# Designing a minibinder for a PqqD family protein

A tryptophan lies on a strand at the binding site of our target, a PqqD family protein from Streptomycetaceae, with a tyrosine on a strand nearby. The starting 84-residue minibinder meets the target with two helices and a strand. All structures and binding outcomes here are computed, and none has been measured.

Target sequence: MLTVAPDVYHAGSAEGTAILDARTGRWLMLDTDASRIWQALTVRGGTEGLAEEIAIPAGLDPAAVHQQIRGFLDDLTARGLLTDPAAGPDRSRWGRGRAR

Starting binder: SEEEEDDTEVEVEDGGQVRLYSKRMTAEFFEGLLENAKKKVGDDKKKKKRVAKRLKDKLDEFFKNYKNSKKYKRLKKLFEKFGQ

Folding the sequences together gives this model.
Amino acid sequence: MLTVAPDVYHAGSAEGTAILDARTGRWLMLDTDASRIWQALTVRGGTEGLAEEIAIPAGLDPAAVHQQIRGFLDDLTARGLLTDPAAGPDRSRWGRGRAR
Amino acid sequence: SEEEEDDTEVEVEDGGQVRLYSKRMTAEFFEGLLENAKKKVGDDKKKKKRVAKRLKDKLDEFFKNYKNSKKYKRLKKLFEKFGQ
């Protein structure tokens, strides 16, 4: 289950979401579409059903939307904004990270 | 004109681009971020000081030409108090 990283803070508005990574001082702004995904995590505890909620009204393939959500969450995790307490092993597989 | 907002349109760097990221910041986010930090940080002085520093730095950047405004002065004081 992905959760907001310990030293990361966020706030929403009509324009989206602001995210501060206090450890690095980096800021990230999410647009309103990305904010829906962020809110599913931070309010509902996960993105279950979200791909269908997005895809069906839009006439899109839910599997394709699911992959897009996953890529977004992976990007946030790579940025250090999300963490997965159950996925500790991935940190030791340097093939995903930087060899340098 | 339509370009408004000085959105310097930079796609997300760091590869793996899935969603649009915005460069647009508004003053409303500062109060919400402080409230989120208050709830999450509790009494951890090191984290409070770090967050306060990040918020003050961004506030100074965001208000660089408006440091006489009441909103800037109020937010600055709130961040300084939080970081004590």
């Amino acid at each position: 289950m992905l959760t907001v990283a310990p030293d990361v803070y966020h706030a929403g508005s009509a324009e989206g979401t602001a995210i501060l990574d206090a450890r690095t001082g980096r800021w990230l702004m999410l647009d309103t579409d990305a904010s829906r995904i962020w809110q599913a995590l931070t309010v509902r505890g996960g993105t279950e059903g979200l791909a269908e909620e997005i895809a069906i009204p839009a006439g899109l393939d839910p599997a394709a939307v699911h992959q897009q959500i996953r890529g977004f969450l992976d990007d946030l995790t790579a940025r250090g904004l999300l963490t997965d307490p159950a996925a500790g092993p991935d940190r030791s597989r340097w093939g995903r990270g930087r060899a340098r | 004109s339509e370009e408004e907002e000085d959105d310097t349109e930079v796609e997300v760097e760091d590869g793996g681009q899935v969603r649009l990221y915005s460069k647009r910041m508004t003053a409303e986010f500062f109060e919400g971020l402080l409230e989120n930090a208050k709830k999450k940080v509790g009494d951890d002085k090191k984290k409070k000081k770090r967050v306060a520093k990040r918020l003050k730095d961004k506030l100074d950047e965001f208000f660089k030409n408006y440091k006489n405004s009441k909103k800037y002065k109020r937010l600055k004081k709130l961040f300084e108090k939080f970081g004590q």

Every mutation is made in the binder, on the best design so far, called the incumbent.

1. Binder Leu33, in the first helix, rests against target Tyr9, His10, Ala11 and Trp27. Can the L33I design out-bind the incumbent? Prediction: no, it falls far short. Ile33 trades target Trp27 for Ile19 and Leu20, the binder shifts, and its Tyr21 loses its hydrophobic contacts. Since both side chains are equally large, shape probably matters here.

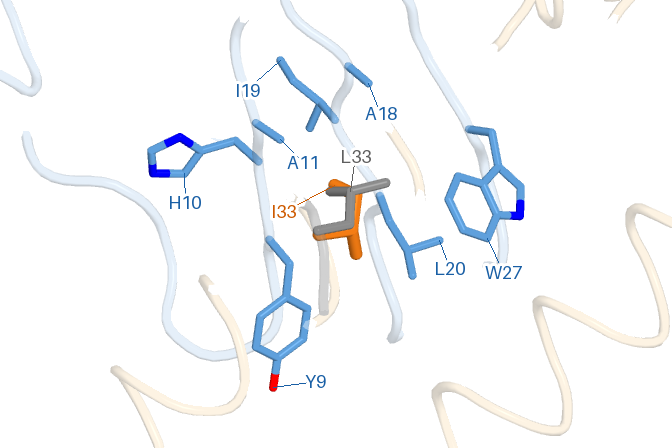
L33I, with the old side chain in gray, the new in orange, and target residues including Tyr9, Leu20 and Trp27 in blue. Only one of the repeated predictions is pictured each time, with dashes for its possible hydrogen bonds; the description keeps to bonds found in a majority of the models.

2. L33E puts a carboxylate in place of that same leucine, between target Tyr9 and Trp27. Is this design going to bind worse? Prediction: yes, far worse. No reliable binding arrangement emerges, probably because burying a charge among these largely nonpolar groups is costly.

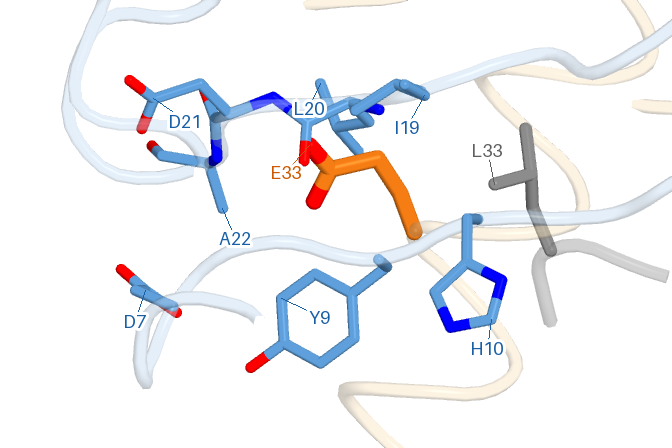
L33E, laid onto the earlier design's pose, near target Tyr9, His10 and Leu20.

3. Binder Tyr21 contacts target Leu28, Leu30, Phe72 and Asp75. Binder Ser22 and Asn36 hydrogen-bond to the backbones of target Met29 and His10 respectively, while binder Glu13 has no lasting partner. Would you call E13T/Y21W/S22Q/N36M a gain or a loss? Prediction: seemingly a loss. The binder moves, its Trp21 meets target Glu15 instead, and both backbone bonds disappear. Those losses may explain the result, but no mutation can be singled out.

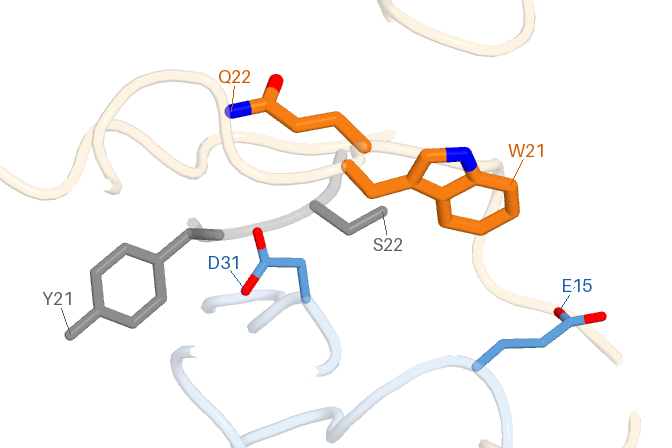
Y21W/S22Q near target Glu15 and Asp31, with the old binder laid onto the new pose.

4. Binder Asn36 lies against target Tyr9 and His10, bonding to the latter's backbone. Is N36H an upgrade? Prediction: no, it's a sideways move. Histidine keeps both contacts and the hydrogen bond, so its ring apparently stands in for the amide. The incumbent keeps asparagine.

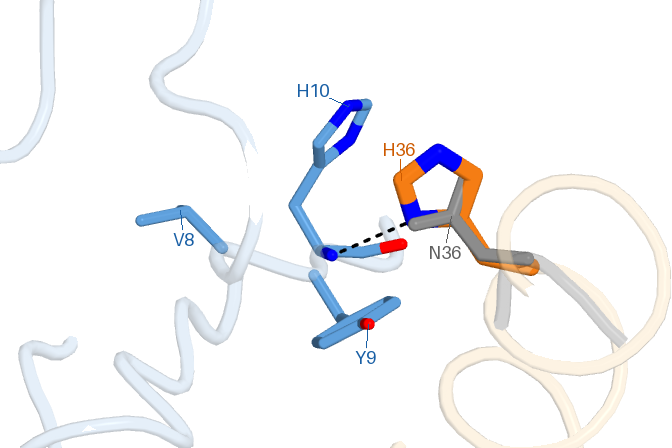
N36H beside target Val8, Tyr9 and His10.

5. Binder Gly16 has no regular partner, Arg19 grazes target Gln68, Tyr21 covers the patch around target Leu30, and Val51 touches target Tyr9. How should G16A/R19E/Y21I/V51L rank? Prediction: below the incumbent. Leu51 still meets target Tyr9, but Ile21 disengages, the pose shifts, and binder Ser22 loses its backbone bond to target Met29. Disturbing this strand may contribute, though the blame cannot be divided.

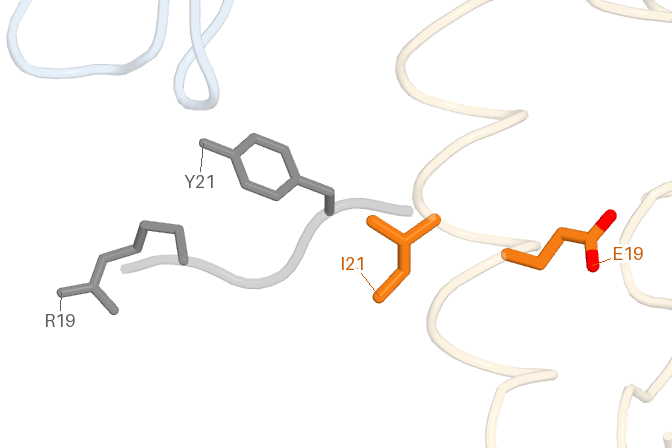
Y21I/R19E, with the old binder laid onto the new pose and no target residue near enough to draw.

6. R19E alone reverses the charge of the arginine that grazes target Gln68. Would you expect it to loosen the binder's hold? Prediction: no, the hold is about unchanged. Glu19 finds no stable partner, suggesting that the previous loss depends on at least one of the other mutations.

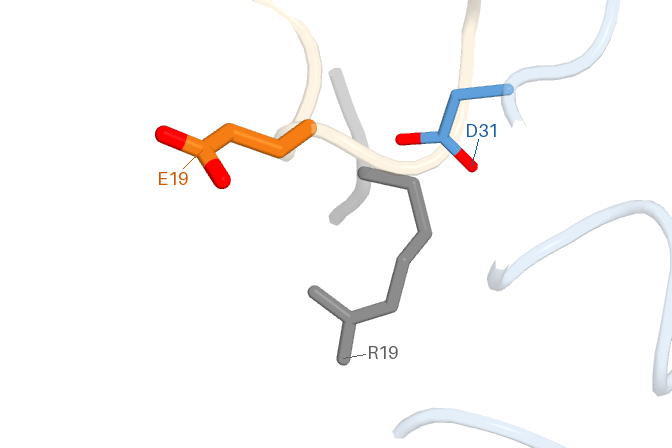
R19E near target Asp31, with the old binder laid onto the new pose.

7. L33Y replaces the leucine between target Tyr9 and Trp27 with a phenol ring. Can this design out-bind the incumbent? Prediction: no, it falls far short. The binder cannot be placed with confidence. Tyrosine's bulk, its hydroxyl or both may suit this space poorly.

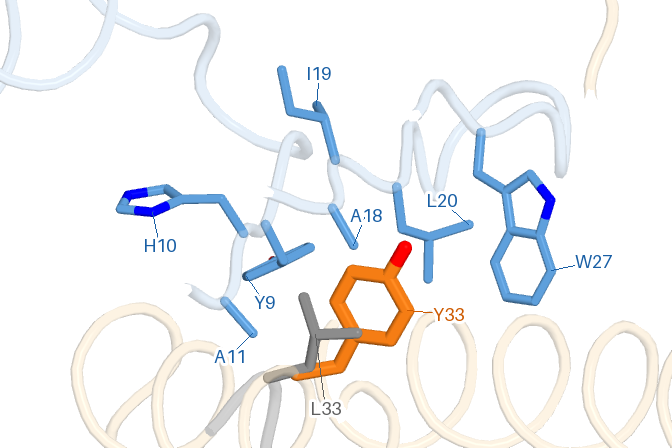
L33Y among target residues including Tyr9, Ala11, Leu20 and Trp27.

8. L33F offers a ring without the hydroxyl where leucine meets target Tyr9, His10, Ala11 and Trp27. Is it going to bind worse? Prediction: yes, far worse. Phe33 keeps those partners and adds target Ala18, Ile19 and Leu20. The contacts alone do not explain the drop, although the extra ones could reflect crowding.

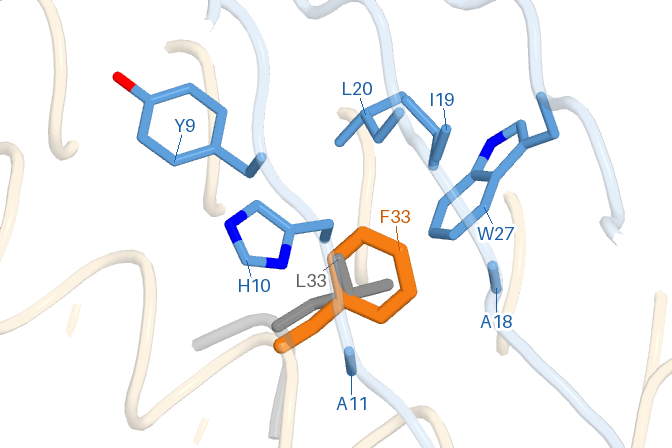
L33F among target residues including Tyr9, Ala18, Leu20 and Trp27.

9. N36I makes a hydrophobic residue of the asparagine bonded to target His10. Is that a gain or a loss, in your view? Prediction: seemingly a large loss. Ile36 only brushes target Tyr9 and His10, and binder Lys40 loses target Ala5 and Pro6. Unlike asparagine or histidine, isoleucine has no side-chain group for hydrogen bonding, which is a likely cause.

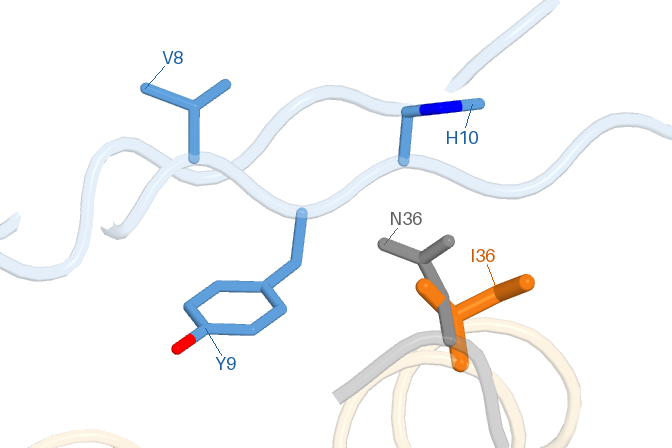
N36I beside target Val8, Tyr9 and His10.

10. Binder Leu20 skims target Asp31 and Ala34, binder Leu33 and Lys58 touch target Trp27, and binder Arg50 forms a salt bridge with target Asp7. Is L20A/L33K/R50N/K58E an upgrade? Prediction: no, it's a steep downgrade. The model finds no dependable pose. A charge at position 33 recalls L33E, but the other mutations may also contribute.

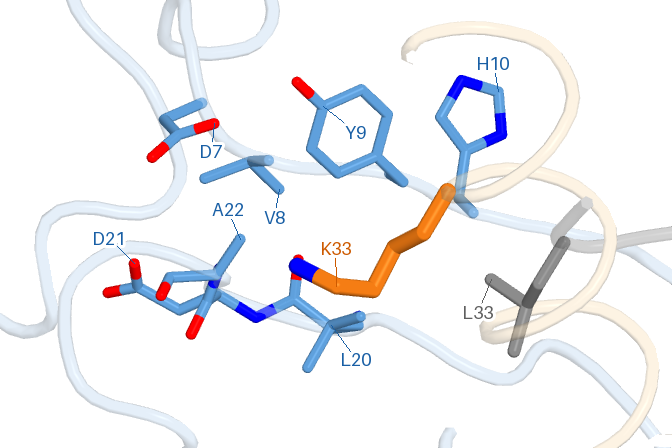
L33K, laid onto the earlier design's pose, near target Tyr9, His10 and Leu20.

11. Binder Phe29 spreads across target Ala11 to Ser13, Gly16 to Ala18, and Met29. How should F29V rank? Prediction: level with the incumbent. Val29 reaches only target Ala18, so the ring's broad coverage seems to be worth less than it looks.

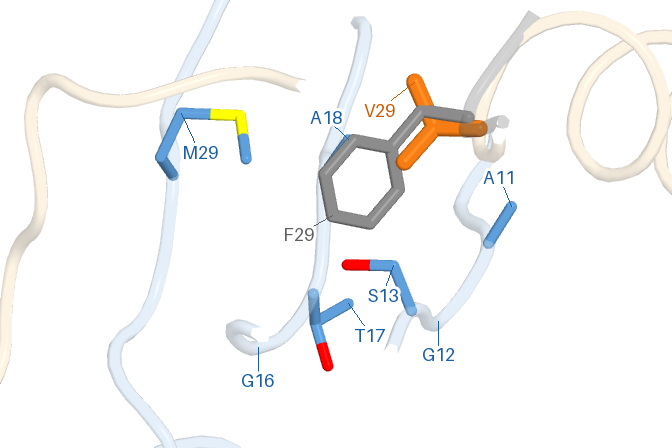
F29V with target residues including Ser13, Ala18 and Met29.

12. Binder Tyr21 leans on target Leu28, Leu30 and Phe72 and hydrogen-bonds to target Asp75. Would you expect Y21E to loosen the hold? Prediction: no, it stays about the same. Glu21 merely grazes target Glu15, and binder Ser22 loses its backbone bond. The shifted pose brings binder Phe30 onto target Trp27, which may compensate.

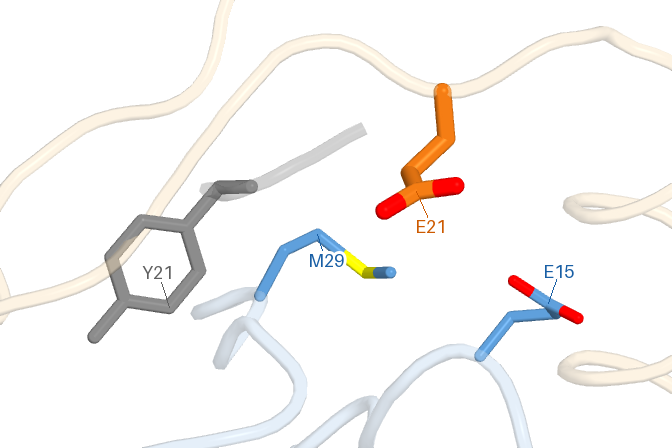
Y21E near target Glu15 and Met29, with the old binder laid onto the new pose.

13. F29Y adds a hydroxyl to the ring lying over target Ser13, Gly16 and their neighbors. Can this design out-bind the incumbent? Prediction: yes, it can. Tyr29 hydrogen-bonds to target Ser13 and the Gly16 backbone. As the pose shifts, binder Tyr29 and Phe30 reach target Trp27, while binder Tyr21 leaves its patch for target Met29. The new bonds plausibly anchor the ring as phenylalanine cannot. This design becomes the incumbent.

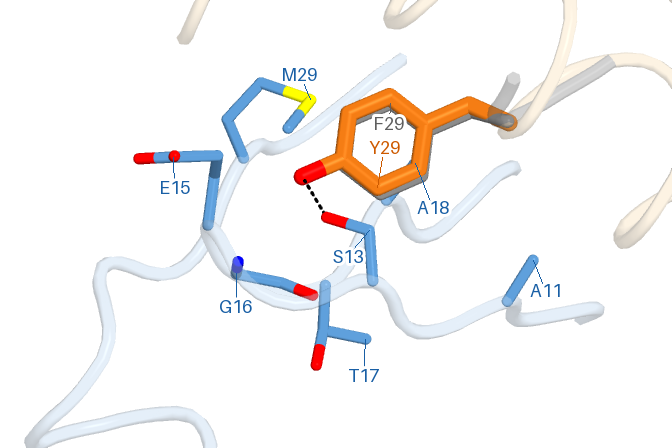
F29Y with target residues including Ser13, Gly16 and Met29.

14. Binder Glu13 now lightly touches target Trp27. Is the shorter E13D going to bind worse? Prediction: no, about equally. Asp13 keeps the charge and the faint contact, and binder Asp14 picks up target Leu28, apparently to little effect. The incumbent stays.

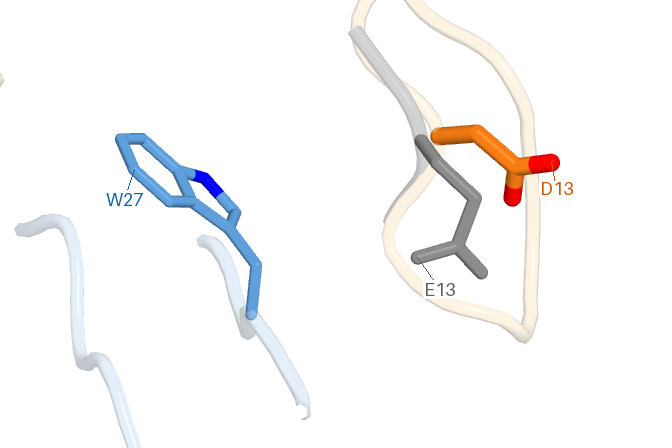
E13D beside target Trp27.

15. Binder Met25 sits against target Glu15. Would you judge M25L a gain or a loss? Prediction: seemingly neither; a wash. Leucine makes the same contact, so either nonpolar side chain appears adequate.

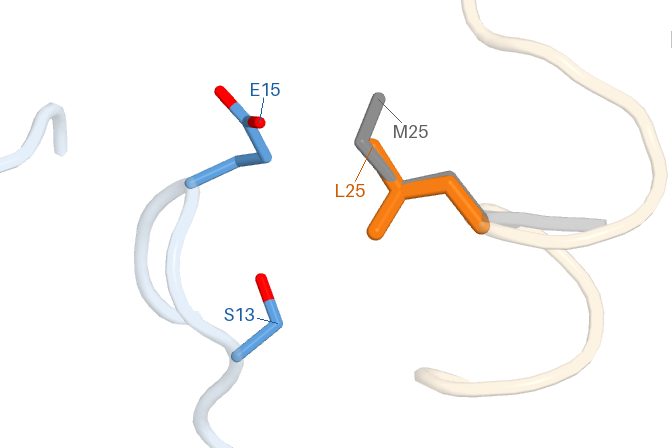
M25L near target Ser13 and Glu15.

16. Binder Tyr21 now rests on target Met29. Is Y21L an upgrade? Prediction: no, it's a sideways move. Leu21 hardly reaches that methionine. Binder Lys47 gains a salt bridge to target Asp7 while binder Arg50 nears the like-charged target Arg23, and these effects may cancel.

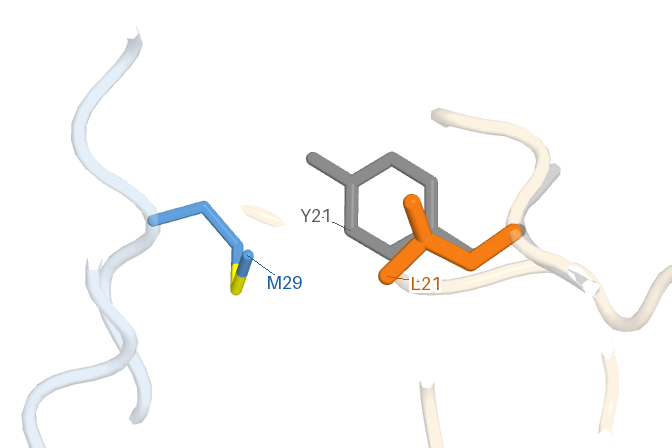
Y21L beside target Met29.

17. Binder Glu13 brushes target Trp27 and binder Tyr21 meets target Met29, while binder Lys23 and Lys53 have no persistent target contact. How should E13D/Y21L/K23I/K53S rank? Prediction: above the incumbent. The new side chains touch the target faintly at most, but binder Asp14 gains target Trp27 and Leu28, and binder Arg19 gains target Met29. Binder Tyr29 loses its bond to target Gly16. Since E13D and Y21L each tie alone, the gain presumably involves the lysine replacements or the combination. All four mutations carry forward.

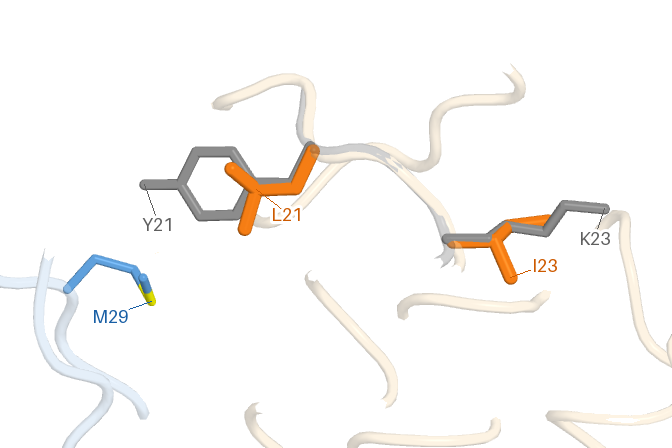
Y21L/K23I with target Met29.

18. Binder Asp14 hydrogen-bonds to the target Met29 backbone, binder Tyr29 to target Ser13, and binder Lys40 to the backbones of target Ala5, Pro6 and Val8. Binder Lys58 lies on target Trp27. Would you expect D14N/Y29F/K40T/K58L to loosen the hold? Prediction: yes, it loosens greatly. Every new side chain still touches the target, but all those hydrogen bonds vanish. Their joint loss is a likely cause, though no mutation is isolated.

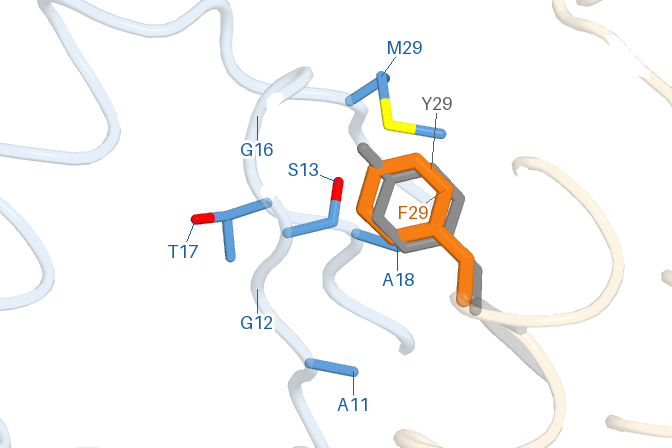
Y29F with target residues including Ser13, Gly16 and Met29.

The best predicted binder is design 17, which carries E13D/Y21L/K23I/F29Y/K53S. It ranks above the start, and its interface is modelled with confidence.

Final binder: SEEEEDDTEVEVDDGGQVRLLSIRMTAEYFEGLLENAKKKVGDDKKKKKRVASRLKDKLDEFFKNYKNSKKYKRLKKLFEKFGQ

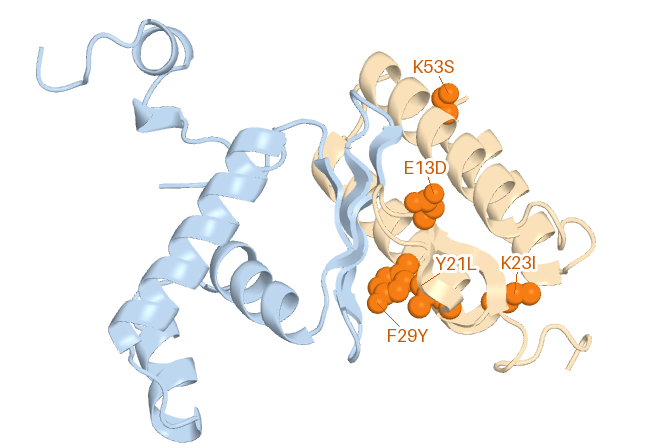
The final complex, with the target in pale blue, the binder in pale orange, and side chains that differ from the start as orange spheres.

For this target, the predictions favor a binder whose first helix fits closely against target Tyr9 and Trp27. They favor leucine at binder position 33, a hydrogen-bonding asparagine or histidine at 36 for the target His10 backbone, and tyrosine at 29 to reach target Ser13. Binder Asp14 and Lys40 add bonds to the target backbone, and binder Arg50 pairs with target Asp7. These look worth keeping, although they are only mutated in groups. Binder Phe30 and Phe62 cover target Trp27, and binder Arg54 bonds to the backbone of target Ala22 and Arg23, but their importance is untested.

Binder positions 13, 19, 21 and 25 tolerate the single mutations tried. The predictions argue against charge, aromatic rings or isoleucine at 33, against isoleucine at 36, and against removing several interface hydrogen bonds at once.